# A minibinder against a DUF4810 domain-containing protein

The starting design is a helical minibinder of 82 residues that rests against its target, a DUF4810 domain-containing protein, mainly through helix 3, supported by helices 2 and 4 and a loop.

Target sequence: MIRRTIPRTAFCALLLSLATCGPSTHFYWGSYEDSLLTRHQNAGEQGESSAATMLATTINEAPTDGKHNVAPGVHADYGYLLFKQGKVDDAIAELQKEAALYPESQPLMYNMISRMQDRKTPEPQQGLEKKPAS

Starting binder: MKRELLEKVLDVVKNGDPNDPEVREEITELGDEIADEFDGDEDDFFDFLNLAARVAAADEGDDPETEKARKRLIKMLEEMLA

Predicted complex (target, then binder):
């Protein structure tokens, strides 16, 4: 007849179930939404530069209390902006930080890195650095 | 781009439990497959992957910012299907 105090255990389990929906607001989003808005309102280098500053600040000001990691996607988006600035190695480093913080996203980050590394490899030279035809 | 793949990931994002690790892993796997076939604008490519990463990394479905990311991903997928 060892009821094992099931009513107490069940009651605690129910409370835990309700309480375990704790807020994902423990992510530190900082200025990420503003960075998206800025890029939509100011397409091109100006909006991208403002957004990069907002994301860099977000990363630098993220709490160090162990409860609020910088939000998922922040390092990746900052990395992409660095990539568009031609800072490919810095971009890859940010994507690696994203993958380390959020292992669930590793396949996506590695795909981004692979794409960025392909851009680093010389393509048929078509842009401003095209050699004169000889 | 394969419509079947887009429809599948859209279904998972809309109907899956965001707190289920298997749902989040499936979003990552399908997102990676979409990325391999992505032939659109590079900005859209990175936006898609970043949104998928944010949704897949979220550990609770009731964060307002996480919910915004999920809604944006749904909207982007629906636009790709339109």
């Amino acid at each position: 007849m060892i009821r094992r105090t099931i009513p107490r255990t069940a009651f605690c389990a129910l409370l835990l179930s309700l309480a375990t929906c704790g807020p994902s607001t423990h992510f530190y989003w900082g200025s990420y939404e503003d960075s998206l808005l800025t890029r939509h309102q100011n397409a091109g280098e100006q909006g991208e530069s403002s957004a990069a500053t907002m994301l860099a600040t977000t990363i630098n000001e993220a709490p160090t209390d162990g409860k609020h990691n910088v939000a998922p996607g922040v390092h990746a988006d900052y990395g992409y902006l660095l990539f568009k600035q031609g800072k490919v190695d810095d971009a890859i480093a940010e994507l690696q930080k994203e993958a380390a913080l959020y292992p669930e996203s590793q396949p996506l980050m590695y795909n981004m890195i692979s794409r960025m590394q392909d851009r680093k490899t010389p393509e048929p030279q078509q842009g401003l650095e095209k050699k004169p035809a000889s | 781009m394969k419509r079947e793949l887009l429809e599948k990931v859209l279904d998972v994002v809309k109907n899956g439990d965001p707190n289920d690790p298997e749902v989040r892993e499936e979003i990552t796997e399908l997102g990676d497959e979409i990325a391999d076939e992505f032939d659109g604008d590079e900005d859209d490519f990175f936006d898609f992957l970043n949104l998928a990463a944010r949704v897949a990394a979220a550990d609770e479905g009731d964060d307002p910012e996480t919910e915004k990311a999920r809604k944006r991903l749904i909207k982007m997928l629906e636009e790709m299907l339109a």

On the binder's helix 3, Phe46 and Leu49 lie against target Met112, Arg54 reaches target Tyr32, and Glu42 and Asp43 pair with target Arg119 and Lys84. Helix 2 covers the target around Pro107 and Asn111, while helix 4 faces target Trp29 and Glu33.

All structures here are predictions, and every effect on binding is computed from them rather than measured. Each variant mutates the running best, which at first is the starting design.

## Helix 3 and neighbouring helix 2

Variant 1. Binder Arg54 lies against target Tyr32, Pro72 and Gly73, and binder Ala56 grazes target Glu104. What do p.Arg54His and p.Ala56Pro do together?

Result: They are predicted to impair binding severely, and no reliable bound arrangement emerges. Histidine lacks arginine's reach and proline tends to break helices, so either could be responsible.

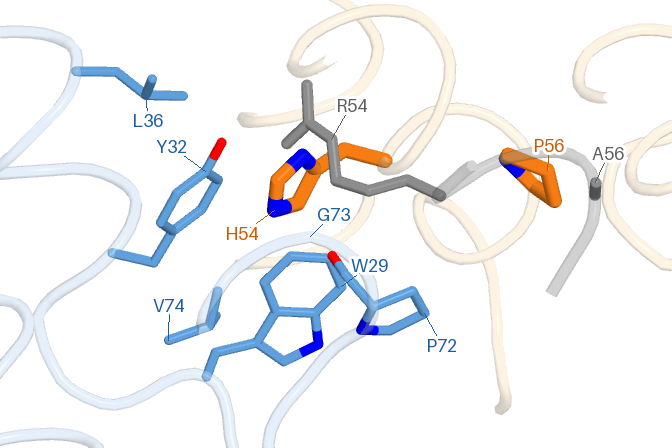
The p.Arg54His and p.Ala56Pro sites, with old side chains in gray, new ones in orange and target residues, including Tyr32, Pro72 and Gly73, in blue. Each close-up shows one of several predicted models, with close polar atoms joined by dashes; the discussion ignores those that don't recur across predictions.

Variant 2. Binder Asp32 hydrogen-bonds to target Asn111, while binder Asn50 only brushes target Gly73, Ala76, Asp77 and Met112. How do p.Asp32Asn and p.Asn50Tyr fare?

Result: Predicted binding is essentially unchanged, and neither is kept. The binder sits differently, with its Asn32 bonding to the backbone of target Glu104 and its Tyr50 against target Trp29, Tyr32, Glu33 and Leu36. It seems to trade one set of contacts for a comparable one.

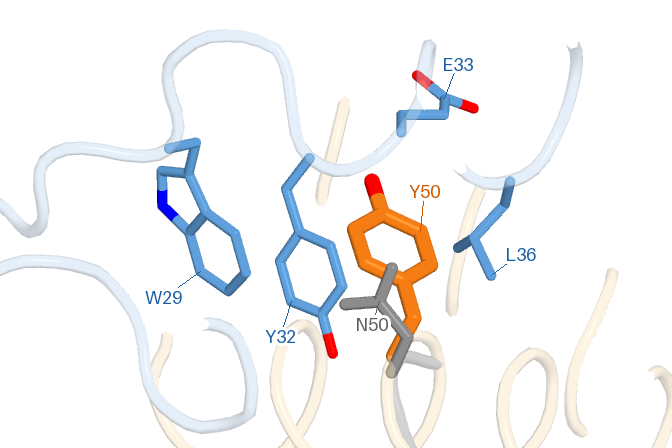
The p.Asn50Tyr site beside target Trp29, Tyr32, Glu33 and Leu36, with the old binder overlaid on the new pose.

Variant 3. Binder Thr28 touches target Pro107 and Leu108 and hydrogen-bonds to the backbone of target Glu104. What follows from p.Thr28Val?

Result: The mutation is predicted to improve binding, and this becomes the running best. Valine gives up the hydrogen bond but stays against Pro107 and Leu108, a nonpolar patch that probably suits a methyl group better than a hydroxyl.

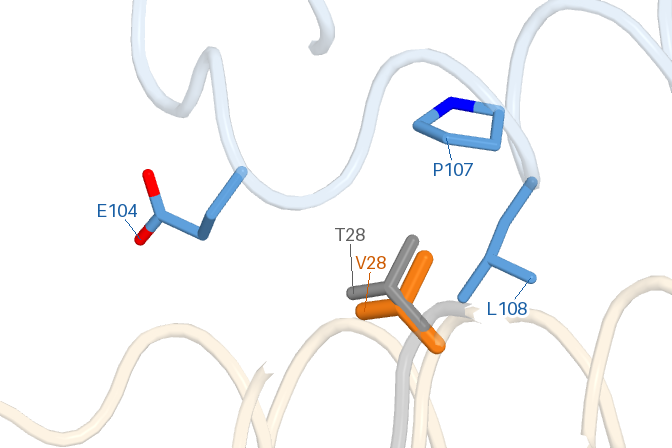
The p.Thr28Val site with target Glu104, Pro107 and Leu108.

## The target surface from Met112 to Tyr32

Variant 4. Binder Leu49 rests on target Met112, and binder Thr66 skims target Phe27 and Trp29. What is the effect of p.Leu49Trp with p.Thr66Ile?

Result: The variant is inferior by the score and is dropped. Binder Trp49 meets target Ala76, Leu108, Met109 and Met112 and bonds to the Leu108 backbone, while binder Ile66 settles on target Phe27 and Trp29. However, binder Phe46 loses target Met112, Arg115 and Met116, suggesting that the bulky indole displaces a useful neighbour.

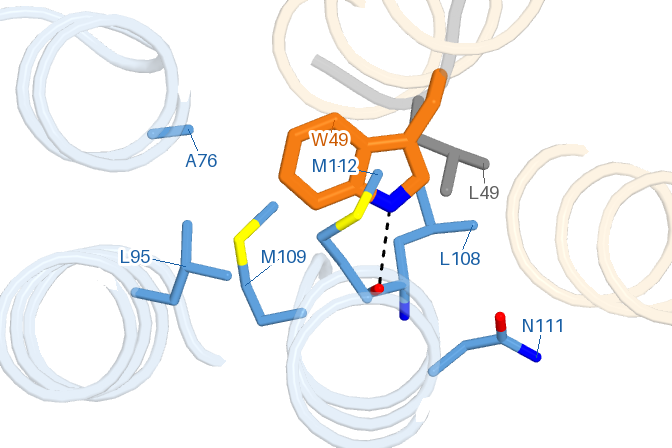
The p.Leu49Trp site among target Ala76, Leu108, Met109 and Met112.

Variant 5. In the running best, binder Arg54 lies along target Trp29, Tyr32, Pro72 and Gly73 and hydrogen-bonds to Tyr32. What does p.Arg54Trp do?

Result: It is predicted to destabilize the complex greatly. The binder shifts, its Trp54 finds no consistent partner, and its Phe46 leaves target Arg115. A broad, rigid ring apparently cannot replace a slender, polar-tipped chain here.

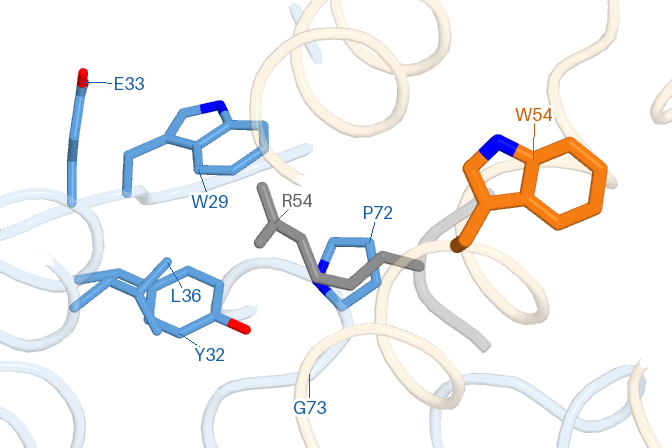
The p.Arg54Trp site near target Trp29, Tyr32, Pro72 and Gly73.

Variant 6. Binder Ala35 lightly touches target Asn111 and Arg115, and binder Arg54 bonds to target Tyr32. What happens with p.Ala35Pro and p.Arg54Leu?

Result: The predicted effect is strongly negative. Binder Leu54 still touches target Trp29, Tyr32 and Pro72, without the hydrogen bond, and binder Pro35 just grazes target Arg115. Binder Asp36 and Asn50 lose their bonds to target Asn111 and Gly73, respectively. Lost polar contacts and a strained helix 2 may both contribute.

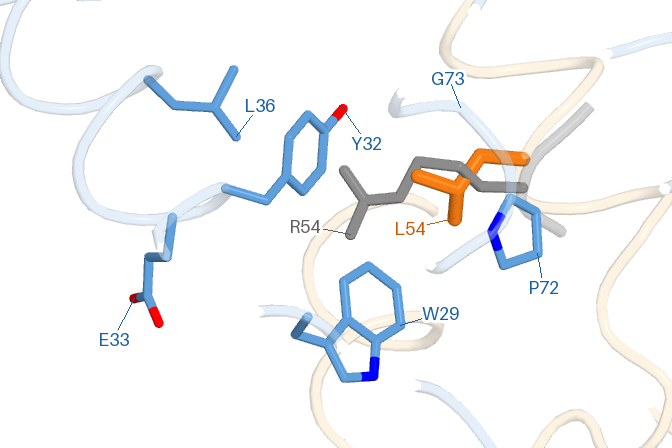
The p.Arg54Leu site facing target Trp29, Tyr32 and Pro72.

Variant 7. Binder Phe46 nestles among target Tyr80, Met112, Arg115 and Met116, while binder Ala56 sits at the edge of target Glu104. How does p.Phe46Tyr with p.Ala56Glu compare?

Result: The pair is predicted to diminish binding sharply, leaving no trustworthy model of the contacts. The new glutamate might be repelled by target Glu104, but this variant cannot separate the two mutations.

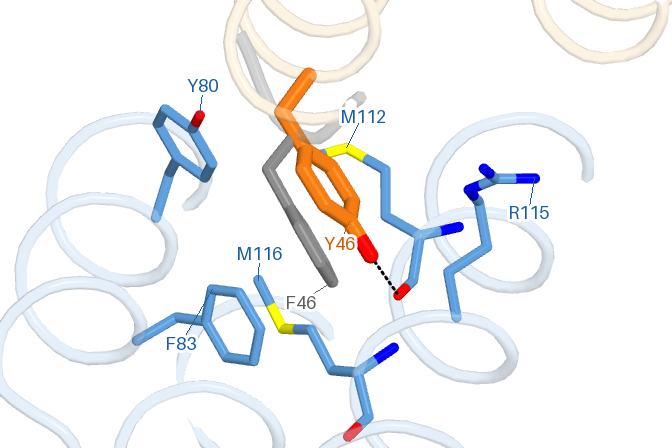
The p.Phe46Tyr site among target Tyr80, Met112, Arg115 and Met116.

Variant 8. Binder Leu49 contacts target Met112, and binder Arg54 spans target Trp29, Tyr32, Pro72 and Gly73. What comes of p.Leu49Phe plus p.Arg54Phe?

Result: By the score, this variant is far inferior, and its placement on the target is uncertain. Rings may fit poorly at both positions, as the tryptophan variants suggest.

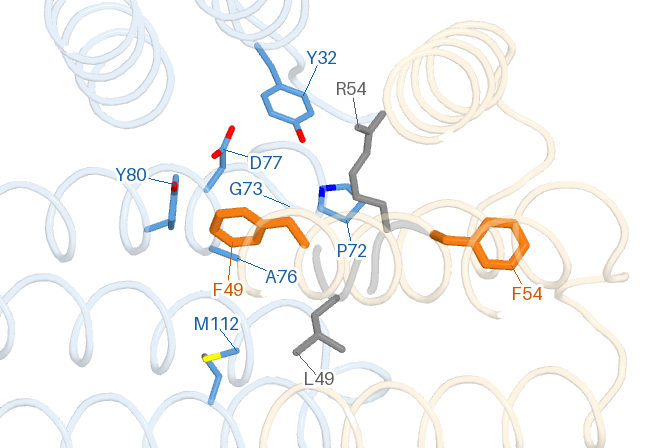
The p.Leu49Phe and p.Arg54Phe sites with target Tyr32, Pro72, Gly73 and Met112.

Variant 9. Binder Ala52 and Ala53 both brush target Leu108, and Ala53 also skims target Pro72, Ser105 and Met109. What do p.Ala52Trp and p.Ala53Tyr do?

Result: They are predicted to impair binding heavily, and no dependable complex is modelled. The helix probably lies too close to the target for one or both rings.

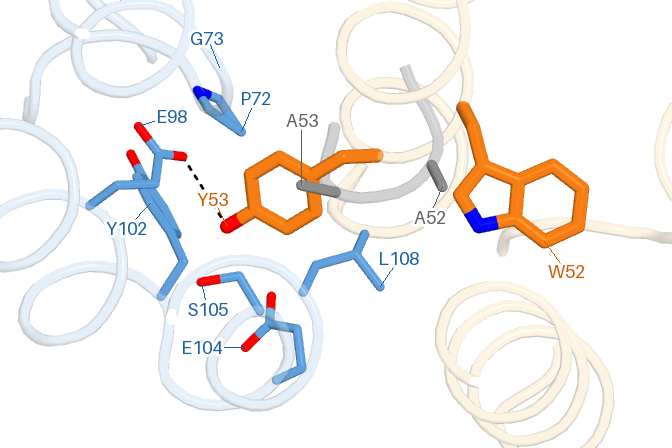
The p.Ala52Trp and p.Ala53Tyr sites near target Pro72, Ser105 and Leu108.

## The charged edges and the body of helix 3

Variant 10. Binder Arg72 forms a salt bridge with target Glu33 and touches target Leu36. What is the effect of p.Arg72Ala?

Result: The predicted effect is neutral, and arginine stays. Alanine makes no lasting contact, but binder Lys68 takes up a salt bridge with target Glu33, which may compensate.

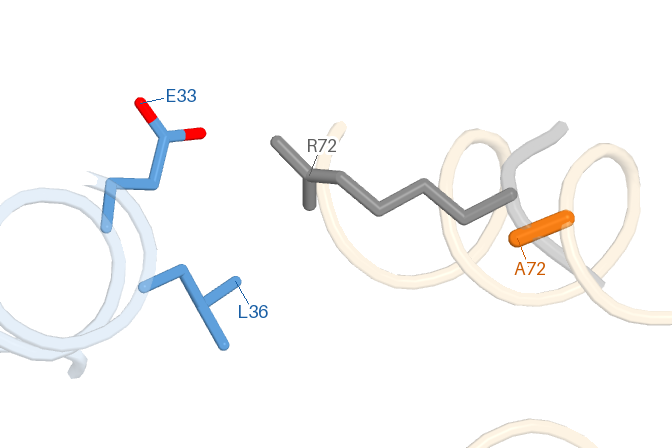
The p.Arg72Ala site opposite target Glu33 and Leu36.

Variant 11. Binder Glu42 pairs with target Arg119, and binder Arg54 bonds to target Tyr32. How do p.Glu42Arg and p.Arg54Tyr fare?

Result: Together they are predicted to destabilize the complex severely, with no convincing way for the binder to dock. Plausible causes are a positive charge facing target Arg119 and another ring at binder position 54.

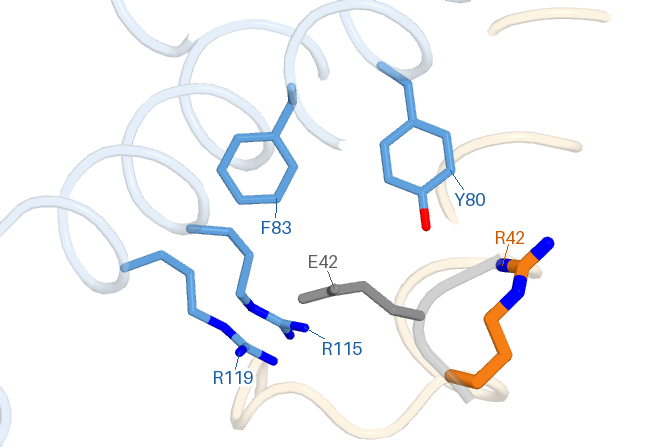
The p.Glu42Arg site near target Tyr80, Arg115 and Arg119, with the variant overlaid on the earlier design's pose.

Variant 12. Binder Ala52, within helix 3, makes only glancing contact with target Leu108. What follows from p.Ala52Pro?

Result: Binding is predicted to diminish greatly, and the binder cannot be placed reliably. Proline lacks the backbone NH that a helix needs, so it likely distorts the main binding helix.

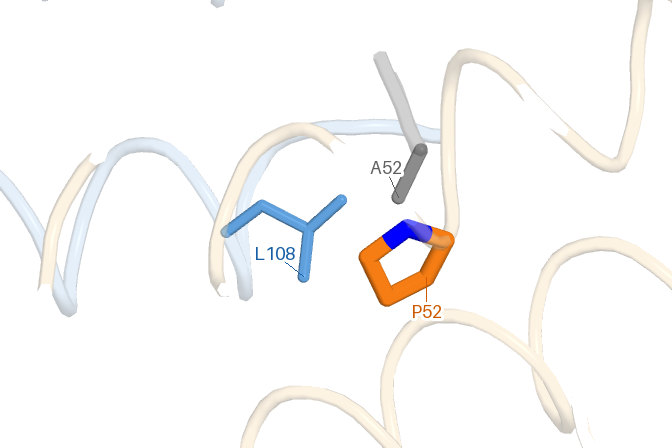
The p.Ala52Pro site beside target Leu108, with the variant overlaid on the earlier design's pose.

Variant 13. Binder Glu42 has its salt bridge to target Arg119, and binder Phe46 lies among target Tyr80, Met112, Arg115 and Met116. What happens with p.Glu42Asp and p.Phe46Tyr?

Result: The variant is superior by the score, and both mutations join p.Thr28Val in the running best. Binder Asp42 pairs with target Arg115 as well as Arg119 and touches target Tyr80. Binder Tyr46 keeps the ring's contacts and adds a hydrogen bond to the backbone of target Met112. Either could supply the gain, and the tolerance of tyrosine here points toward p.Ala56Glu as the trouble in variant 7.

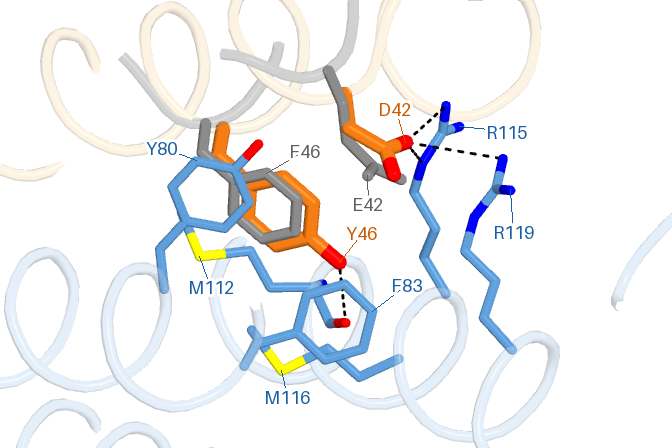
The p.Glu42Asp and p.Phe46Tyr sites with target Tyr80, Met112, Arg115 and Arg119.

## Around target Trp29 and Pro72

Variant 14. Binder Arg54 now touches target Tyr32, Pro72 and Gly73, still bonding to Tyr32, and binder Glu65 lies against target Trp29 and the like-charged Glu33. What do p.Arg54Gln and p.Glu65Met do?

Result: They are predicted to boost binding greatly, and both enter the running best. Binder Gln54 keeps the bond to target Tyr32 and adds one to the backbone of target Pro72. Binder Met65 covers target Trp29 and Glu33, and binder Lys68 gains a salt bridge to that glutamate. A well-placed amide and relief of charge repulsion may both help.

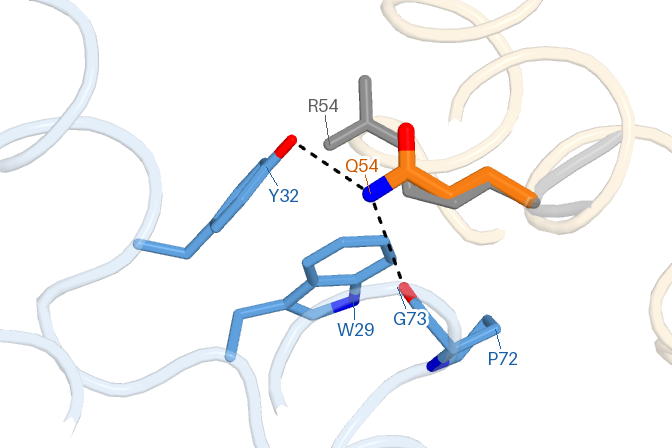
The p.Arg54Gln site with target Trp29, Tyr32, Pro72 and Gly73.

Variant 15. Binder Gln54 hydrogen-bonds to target Tyr32 and the backbone of target Pro72. How does p.Gln54Trp compare?

Result: The predicted effect is large and negative, so glutamine stays. Tryptophan leans on target Trp29, Tyr32 and Pro72 but makes neither bond, and binder Arg72 loses its salt bridge to target Glu33. Nonpolar contact again seems a poor substitute at this position.

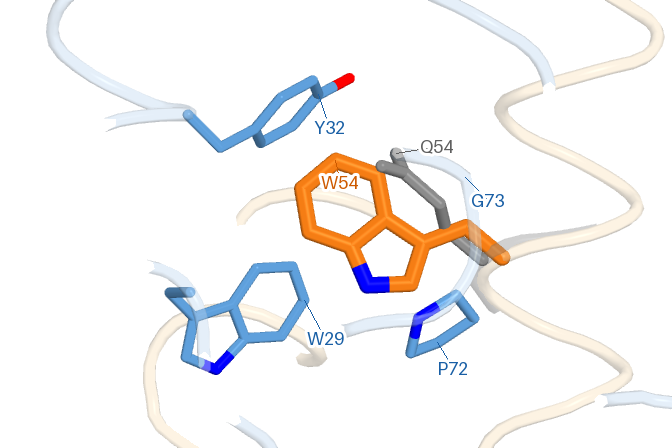
The p.Gln54Trp site against target Trp29, Tyr32 and Pro72.

Variant 16. Binder Asp59, in the loop, rests on target Phe27, and binder Thr66 grazes target Phe27 and Trp29. What comes of p.Asp59Gln with p.Thr66Ile?

Result: The variant is about level with the running best by the score and is not adopted. Both new side chains touch target Phe27, and isoleucine also meets target Trp29, with no evident benefit. This makes p.Leu49Trp the likelier cause of the loss in variant 4.

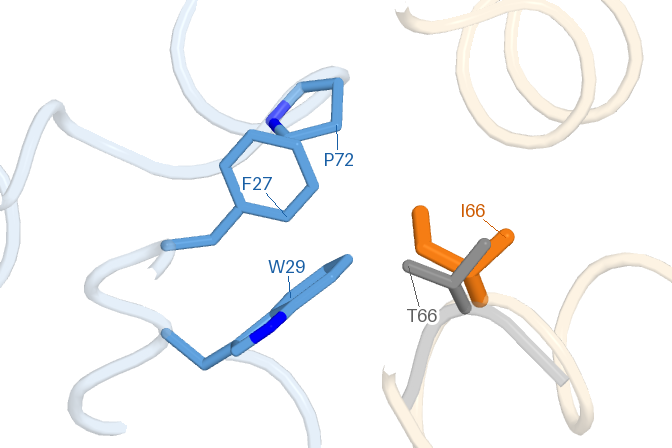
The p.Thr66Ile site near target Phe27, Trp29 and Pro72.

## The whole interface

The overall best is variant 14, carrying p.Thr28Val, p.Glu42Asp, p.Phe46Tyr, p.Arg54Gln and p.Glu65Met. It is far superior to the start by the score, and its interface is predicted with confidence.

Final binder: MKRELLEKVLDVVKNGDPNDPEVREEIVELGDEIADEFDGDDDDFYDFLNLAAQVAAADEGDDPMTEKARKRLIKMLEEMLA

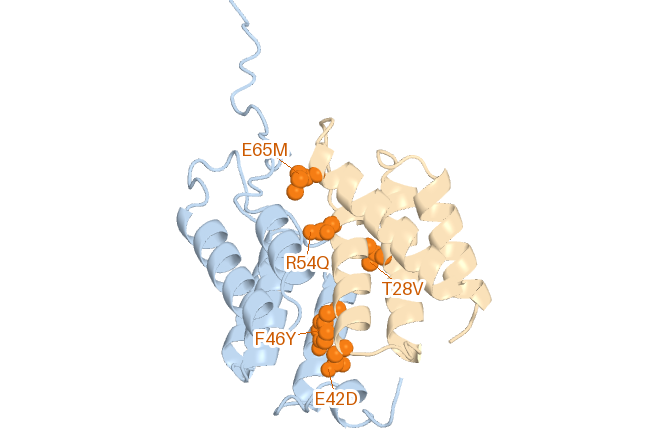
The final complex, with the target in pale blue, the binder in pale orange and side chains that differ from the start as orange spheres.

The predictions favor an intact helix 3 carrying the interface. At one end, acidic binder residues 42 and 43 meet target Arg115, Arg119 and Lys84, while an aromatic ring at binder position 46 and a leucine at 49 cover target Met112. Further along, binder position 54 calls for a slender polar chain that bonds to target Tyr32, such as glutamine. On the flanks, the favored binder has valine at 28, against target Pro107 and Leu108, and uncharged methionine at 65, beside target Trp29, with a basic residue nearby for target Glu33. Of the retained mutations, only the valine is tested alone.

The predictions argue against rings or leucine at binder position 54 and proline within the contacting helices. On the less certain evidence of paired mutations, they also disfavor large aromatics at binder positions 49, 52 and 53, a positive charge at 42 and a negative charge at 56.